Designing a nanobody against an elongation factor Tu-type domain

A glutamate sits in a surface loop of the target, a eukaryotic elongation factor Tu-type domain-containing protein, and the starting nanobody gathers around it. Every structure and binding effect here comes from computation, not measurement.

Target sequence: MAVFPCKLRILPEMIFNKRAPIVVGVRVEAGIVRVGTPICVPSRECVHLGRIFSIESNHKPVEEARTGMEVCIRIDPTDGETPKLYGRHFDLNDLLVSKISRESIDVMKEYFRSDLKKEDWKLMIELKESLDIS

Starting nanobody: QVQLVETGGGSVQAGDSLTLSCAASERTLSDYTMGWYRQVPGKEREPVAALRWSDGGTNYADSVEGRFTISRDNAKNTMYLRMSSLKPEDTAVYYCAAARLLDDGSAERYWGQGTQVTVSS

Computed backbone of the complex, before any changes:
């Protein structure tokens, strides 16, 4: 599964639903967030929040959002995982990132190399280290 | 269309207190969450605090927690930011924001014009 690297900051006036599904506004601080992206919280022992079900920008659904955009995301819990709660498992002071893996990094290198800018690959390296991926 | 007007900015000394107000043109804010941001020239706007109008629930950025208090006056459709123990690094233009989620999963979002806060050493 391809996983594009992203780093997201929660917008505090846009915390619309705190649990299953989590619905929040975010600013894309770095990288690219896409529908289907698995999201985790590095500062909370990499707790897994779920996958991006939808992204809305300026009242329109979009497939992705890039650095600098502010969008509304819906995060659905993964089947078989306990849903996570805003306020209990993470809060507005935590950054959200793509939950990348060795497998997803390899897929990006092999099939999506030209889809990422230099700064996106730098983010991938940062996340690889933050998530302790070999 | 919601119009937001910030007031209460000014210049103070480190350690002082200051209260900002944000008056909303909308008569009913029950679907809205309102918040404060601040921006230093040359830097990106950063979140400060937010208040959910329906239940009064609050959120604070770590940098201001314990020093700033967000509150509301429901009758006046006005949100407040009481800032105490002010530091020079709190110097910024403070913006009021309001947002609500629409049925289609998108958000409405509104901004005020900003009010300057300057904290001298």
């Amino acid at each position: 599964m391809a996983v594009f690297p992203c780093k997201l900051r929660i917008l505090p006036e846009m915390i619309f639903n705190k649990r299953a599904p989590i619905v929040v506004g975010v600013r894309v601080e770095a990288g690219i967030v896409r529908v289907g992206t698995p999201i985790c919280v590095p500062s909370r022992e990499c707790v897994h929040l779920g996958r991006i079900f939808s992204i809305e920008s300026n009242h329109k659904p979009v497939e992705e959002a890039r650095t600098g955009m502010e969008v509304c995301i819906r995060i659905d819990p993964t089947d078989g995982e306990t849903p996570k709660l805003y306020g209990r498992h993470f809060d507005l002071n935590d950054l959200l990132v793509s939950k990348i893996s060795r497998e997803s990094i390899d897929v990006m290198k092999e099939y999506f190399r030209s889809d990422l800018k230099k700064e996106d690959w730098k983010l991938m390296i940062e996340l690889k280290e933050s998530l302790d991926i070999s | 269309q919601v119009q937001l007007v910030e007031t209460g900015g000014g210049s103070v000394q480190a350690g002082d207190s200051l209260t900002l107000s944000c008056a909303a043109s909308e008569r009913t804010l029950s679907d809205y969450t309102m918040g404060w941001y601040r921006q230093v020239p040359g830097k990106e706007r950063e979140p400060v605090a937010a208040l959910r109008w329906s239940d009064g629930g609050t959120n604070y950025a770590d940098s201001v927690e314990g020093r700033f208090t967000i509150s509301r006056d429901n009758a006046k459709n006005t949100m407040y930011l009481r800032m105490s123990s002010l530091k020079p690094e709190d110097t910024a233009v403070y913006y009021c924001a309001a947002a609500r989620l629409l049925d289609d999963g998108s958000a409405e979002r509104y901004w005020g014009q900003g009010t300057q806060v300057t904290v001298s050493s």

Numbering runs sequentially along each chain, with no antibody scheme. The glutamate is target E13, met by binder T33, Y37, A97, A99 and R109. The binder's third complementarity-determining loop, CDR3, also reaches target F16, V23 and H59. Each candidate is compared with the working design, the best so far.

1. What does A99Y+R109H do in CDR3? Result: predicted binding is much weaker, and no reliable pose emerges. Binder A99 rests against target E13 and F16, while binder R109 forms salt bridges with target E13 and E70. Tyrosine may crowd the first spot, and the shorter, mostly neutral histidine may lose the charge pairing.

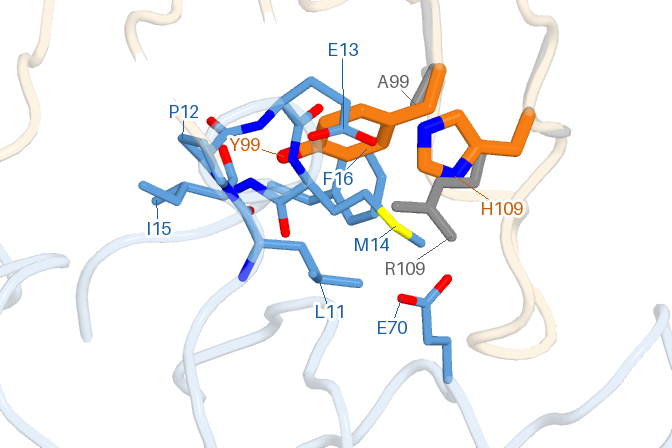
A99Y+R109H overlaid on the earlier pose near target E13, F16 and E70, with old side chains gray, new ones orange and target residues blue. Here and below, any dashes link polar atoms that lie close in one sampled model; some don't hold up in repeat predictions, and the text doesn't count them.

2. How does A99M+L101M fare in CDR3? Result: it comes out far behind in the prediction, with its placement uncertain. Binder L101 lies against target F16 and V23. Methionine keeps that position greasy and similar in size, so the much larger growth at 99 is the likelier problem.

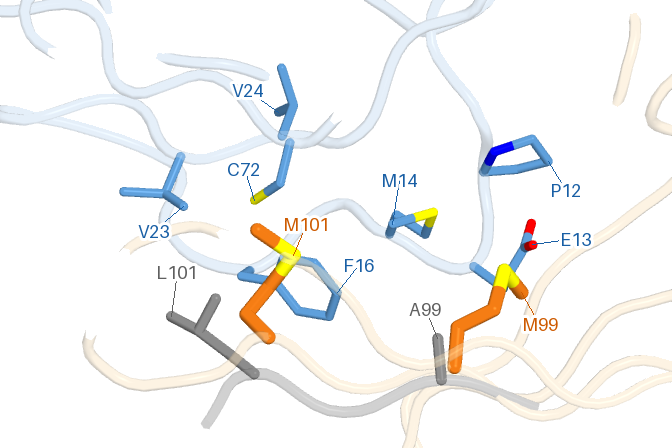
A99M+L101M overlaid on the earlier pose near target E13, F16 and V23.

3. What about L102Y+G105T, further along CDR3? Result: predicted binding is essentially unchanged, and neither swap is kept. Binder Y102 hydrogen-bonds to and leans on target H59, which leucine only grazes, and binder T105 meets target R74. But binder S106 loses its hold on that histidine, so gains and losses may cancel.

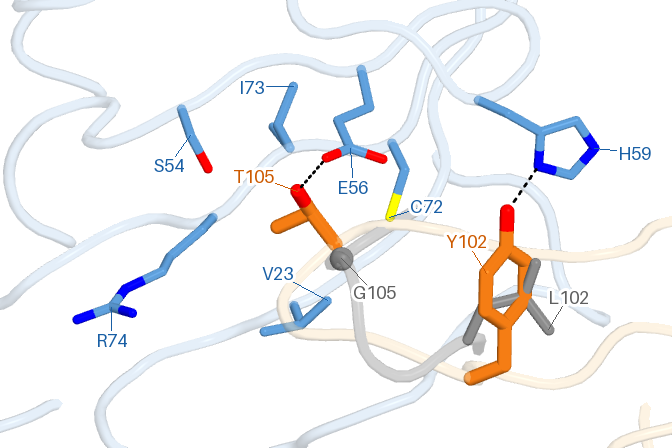
L102Y+G105T beside target E56, H59 and R74.

4. What follows from L101V+S106E in CDR3? Result: the pair is predicted to impair binding severely, leaving no dependable pose. Valine may fall short of target F16 and V23. Glutamate replaces a serine hydrogen-bonded to target H59 and could be repelled by nearby target E56.

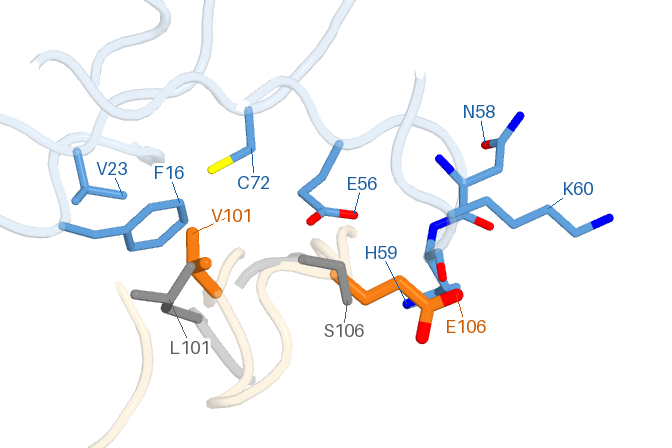
L101V+S106E overlaid on the earlier pose near target F16, V23, E56 and H59.

5. How does G35L+R52K play out in CDR1 and CDR2? Result: the modelled interface deteriorates sharply and has no clear arrangement. Binder G35 just brushes target E13, where a leucine may not fit. Binder R52 hydrogen-bonds to the backbone of target I15, a link that lysine's shorter reach might miss.

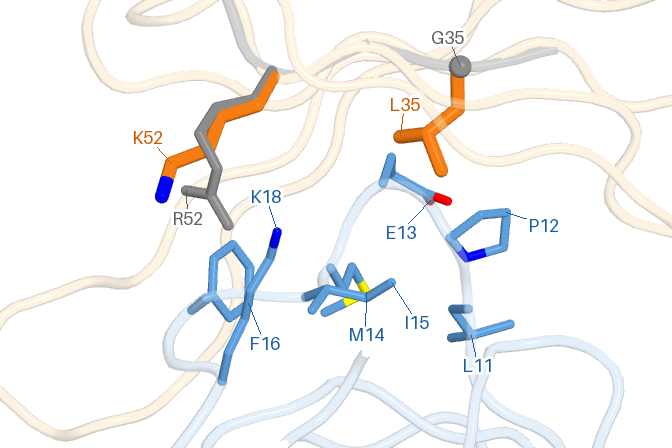
G35L+R52K overlaid on the earlier pose near target E13 and I15.

6. What does A99L do by itself in CDR3? Result: this candidate is predicted to bind far worse and cannot be placed reliably. Here one swap is enough. Leucine is nonpolar like alanine, so size is the likely issue: the space beside target E13 and F16 seems to suit little more than a methyl group.

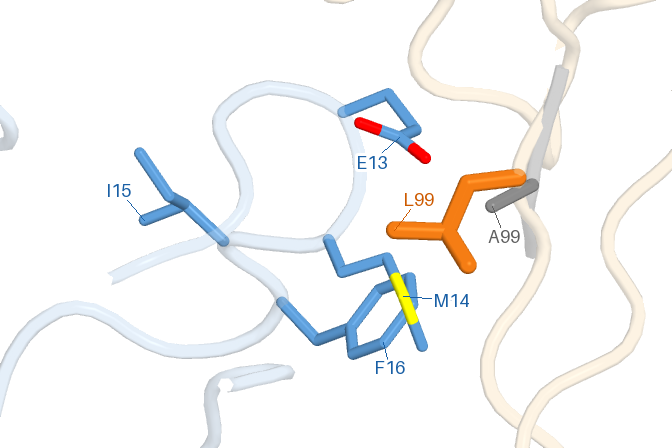
A99L overlaid on the earlier pose near target E13 and F16.

7. Where does L101I+R109N in CDR3 lead? Result: to much weaker predicted binding, without a trustworthy pose. Neutral asparagine cannot replace binder R109's salt bridges to target E13 and E70. Isoleucine also changes the shape facing target F16 and V23, so either swap could be responsible.

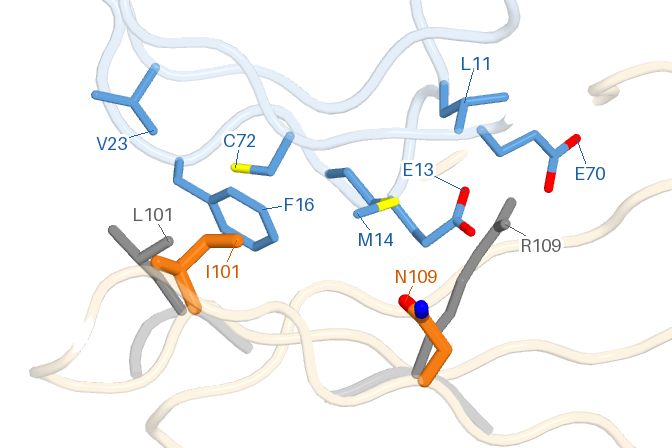
L101I+R109N overlaid on the earlier pose near target E13, F16, V23 and E70.

8. What is the effect of T33S in CDR1? Result: it is predicted to improve binding and joins the working design. Serine lies against target E13 as threonine does, and binder A50 now reaches that glutamate too. Dropping a methyl group while keeping the hydroxyl may let the surfaces settle closer.

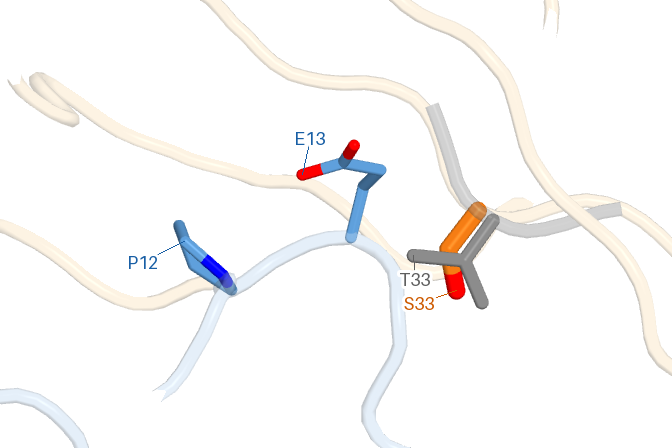
T33S beside target P12 and E13.

9. How does A99M+R109T perform in CDR3? Result: predicted binding is far weaker, and the pose is unresolved. Methionine adds bulk beside target E13 and F16, while threonine removes the positive charge paired with target E13 and E70. Either could account for the loss.

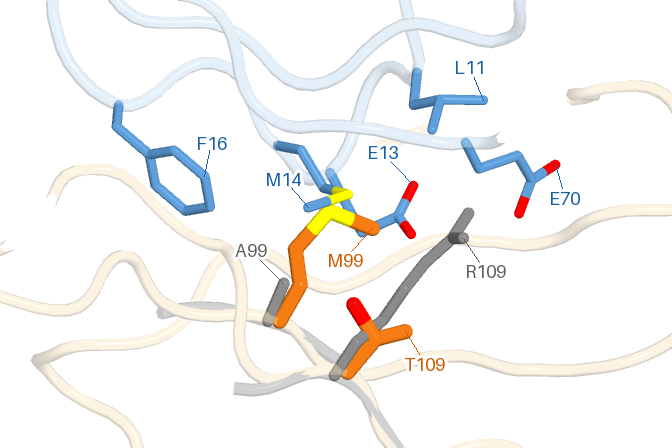
A99M+R109T overlaid on the earlier pose near target E13, F16 and E70.

10. What happens with N59G in CDR2? Result: the prediction stays about level, so the working design keeps its asparagine. Glycine gives up a hydrogen bond to target Y86 and only skims target L92. Binder Y37 also loses target L11, and binder A50 loses target E13. Possibly in compensation, binder S33 touches target F16 and hydrogen-bonds to the backbone of target E13 and I15.

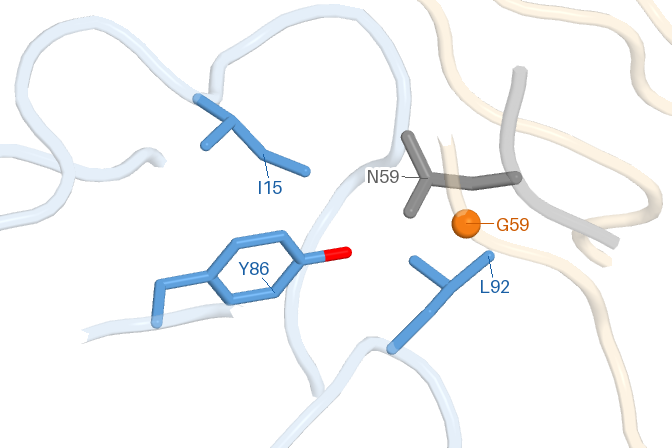
N59G beside target Y86 and L92.

11. What comes of A99R+R100F in CDR3? Result: the candidate falls far behind in the prediction and finds no convincing pose. Arginine might seem a natural partner for target E13, but it probably overfills the alanine's space. Binder R100 has only glancing contact with target F16, and the phenylalanine's own effect cannot be separated out.

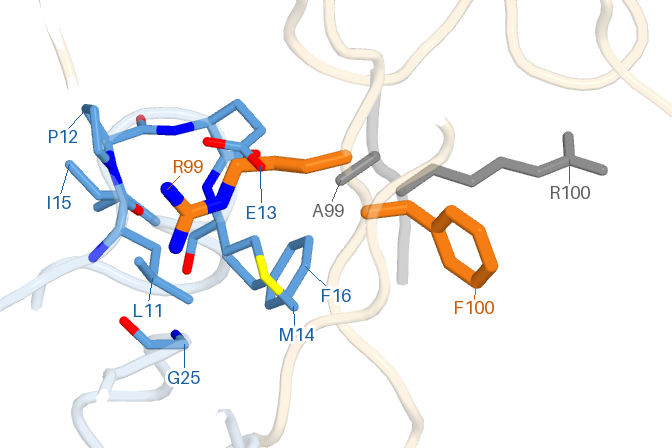
A99R+R100F overlaid on the earlier pose near target E13 and F16.

12. What about N59L+L101F, spanning CDR2 and CDR3? Result: it is predicted to bind much worse, with no settled placement. Leucine cannot hydrogen-bond to target Y86, but the glycine candidate tolerates losing that bond. The cause may instead be shape, either the leucine's or that of a rigid ring against target F16 and V23.

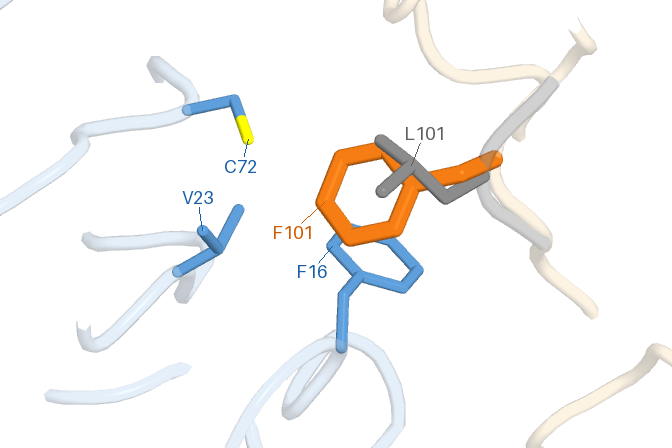
L101F overlaid on the earlier pose near target F16 and V23.

13. How does L101R+S106Y fare in CDR3? Result: the modelled interface improves, and both swaps enter the working design. Binder R101 still lies on target F16 and V23, plausibly through its long carbon stem. Binder Y106 trades serine's hydrogen bond to target H59 for broad contact with target E56, H59 and P61, and binder A107's backbone now bonds to the histidine. The ring's wider coverage is a likely explanation, though neither swap is tested alone.

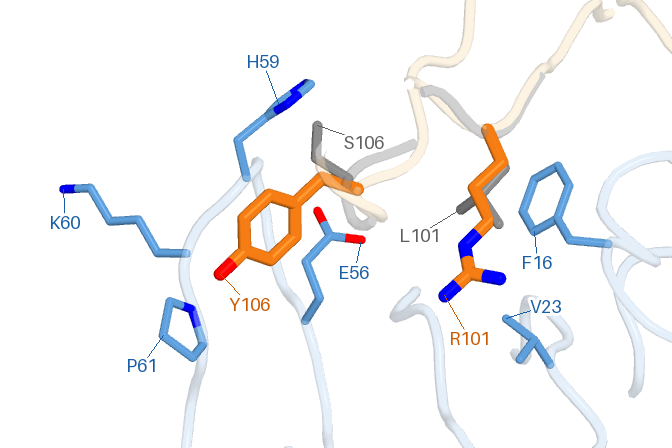
L101R+S106Y beside target F16, V23, E56, H59 and P61.

14. What does A50P+R101S do in CDR2 and CDR3? Result: it is predicted to impair binding heavily, and the pose becomes uncertain. Binder A50 sits against target P12 and E13, where proline could distort the binder's backbone. Serine at 101 is probably too short to cover target F16 and V23.

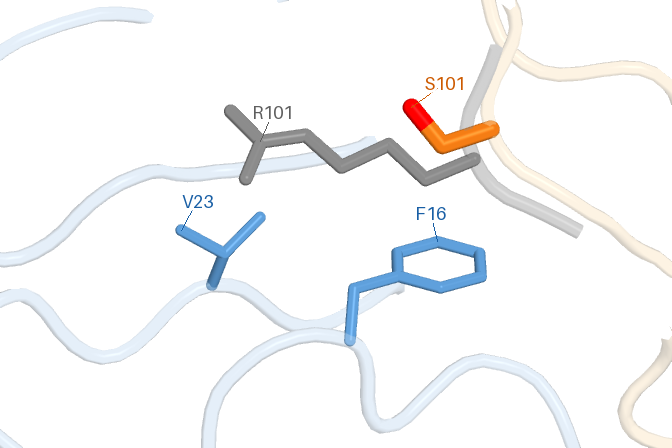
R101S overlaid on the earlier pose near target F16 and V23.

15. What follows from L102I+E108A in CDR3? Result: predicted binding is much weaker. Both original side chains merely graze target H59, and neither replacement keeps steady contact with the target. Elsewhere, binder A50 loses target E13, binder R101 loses target V23, and binder Y106 loses target E56. These scattered losses hint at a change in the loop's shape.

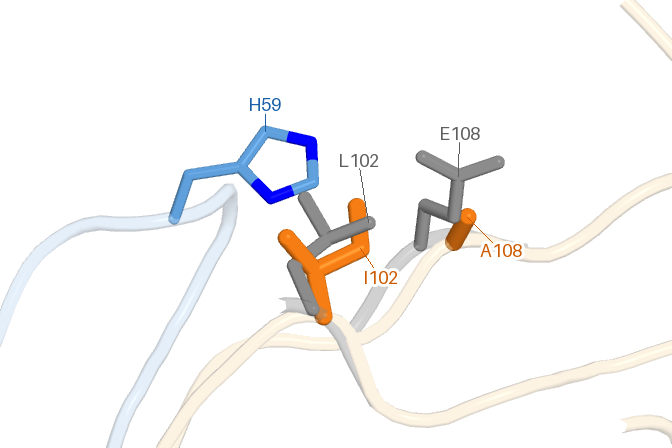
L102I+E108A near target H59.

16. What is the effect of E108P in CDR3? Result: the modelled interface deteriorates badly, leaving no credible pose. Binder E108's faint contact with target H59 does not explain this. Since the candidate with alanine here also suffers, the glutamate may support the loop, and proline could further strain the backbone next to binder R109.

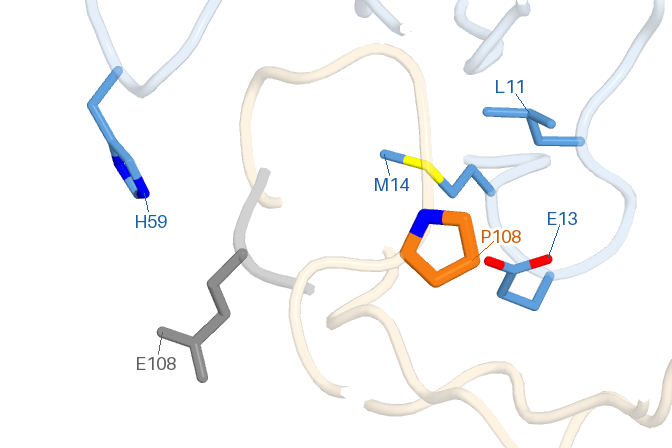
E108P overlaid on the earlier pose near target E13 and H59.

17. How does S33Y play out in CDR1? Result: it comes out far behind in the prediction and cannot be positioned with confidence. Tyrosine keeps a hydroxyl but puts a large ring where serine meets target E13. Serine leads threonine here and tyrosine trails, which suggests that room is scarce.

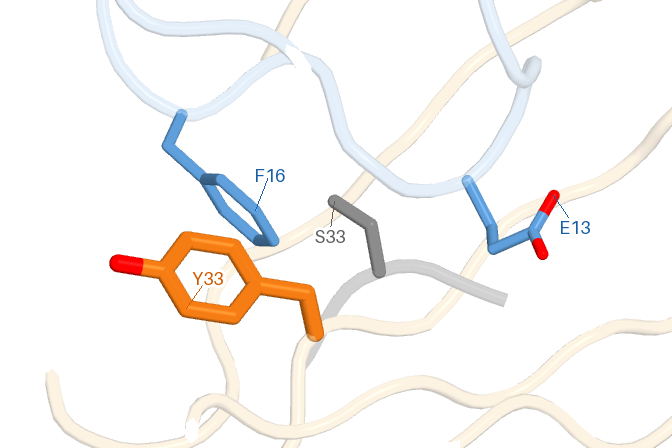
S33Y overlaid on the earlier pose near target E13 and F16.

18. Where does L102R+Y106F in CDR3 lead? Result: predicted binding is stronger, and both swaps are kept. Binder F106 retains target E56, H59 and P61 and adds target K60, so tyrosine's hydroxyl appears dispensable. Binder R102 only brushes target H59, as leucine does, and binder R101 loses target V23. The ring may fit better, but the credit cannot be divided between the swaps.

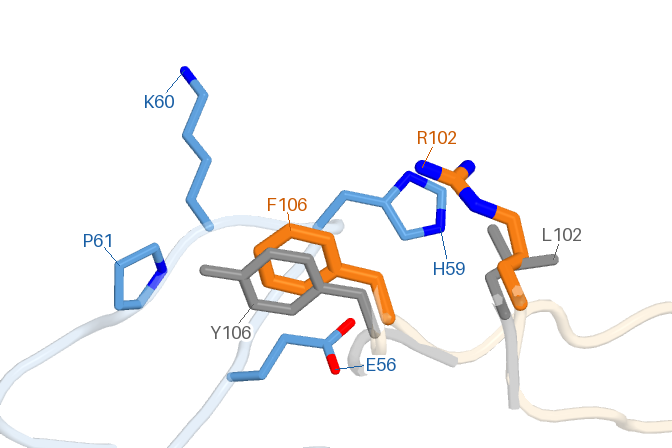
L102R+Y106F beside target E56, H59, K60 and P61.

The best design overall carries T33S+L101R+L102R+S106F. It is predicted to bind far better than the starting nanobody, and its interface is modelled with confidence.

Final nanobody: QVQLVETGGGSVQAGDSLTLSCAASERTLSDYSMGWYRQVPGKEREPVAALRWSDGGTNYADSVEGRFTISRDNAKNTMYLRMSSLKPEDTAVYYCAAARRRDDGFAERYWGQGTQVTVSS

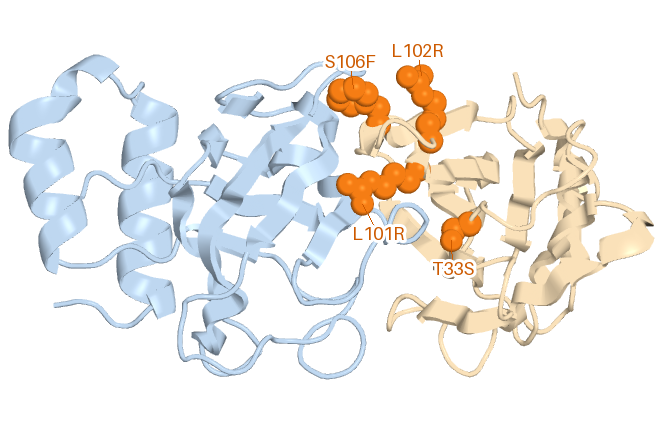
The whole final complex, with the target pale blue, the binder pale orange and side chains that differ from the start as orange spheres.

So what does this target want? Around target E13, the predictions favor small side chains: serine at binder 33 and alanine at 99, with G35, A50 and A97 left in place. They also favor keeping binder Y37's hydrogen bond to that glutamate and R109's salt bridges to target E13 and E70, although R109 is never changed alone.

Over target E56, H59, K60 and P61, they favor an aromatic ring at binder 106. Arginine at binder 101 lies against target F16, and arginine at 102 is accommodated with little contact. The design also retains binder R52 on the backbone of target I15, along with untested framework contacts: binder E44 with target R27, binder P47 with target R9 and P12, and binder Y60 and D62 with target N93.

The clearest things to avoid, according to the predictions, are bulk at binder 33 or 99 and proline at 108. Removing the positive charge at 109, shortening 101 or putting an acid at 106 also looks risky, though that evidence comes only from paired swaps.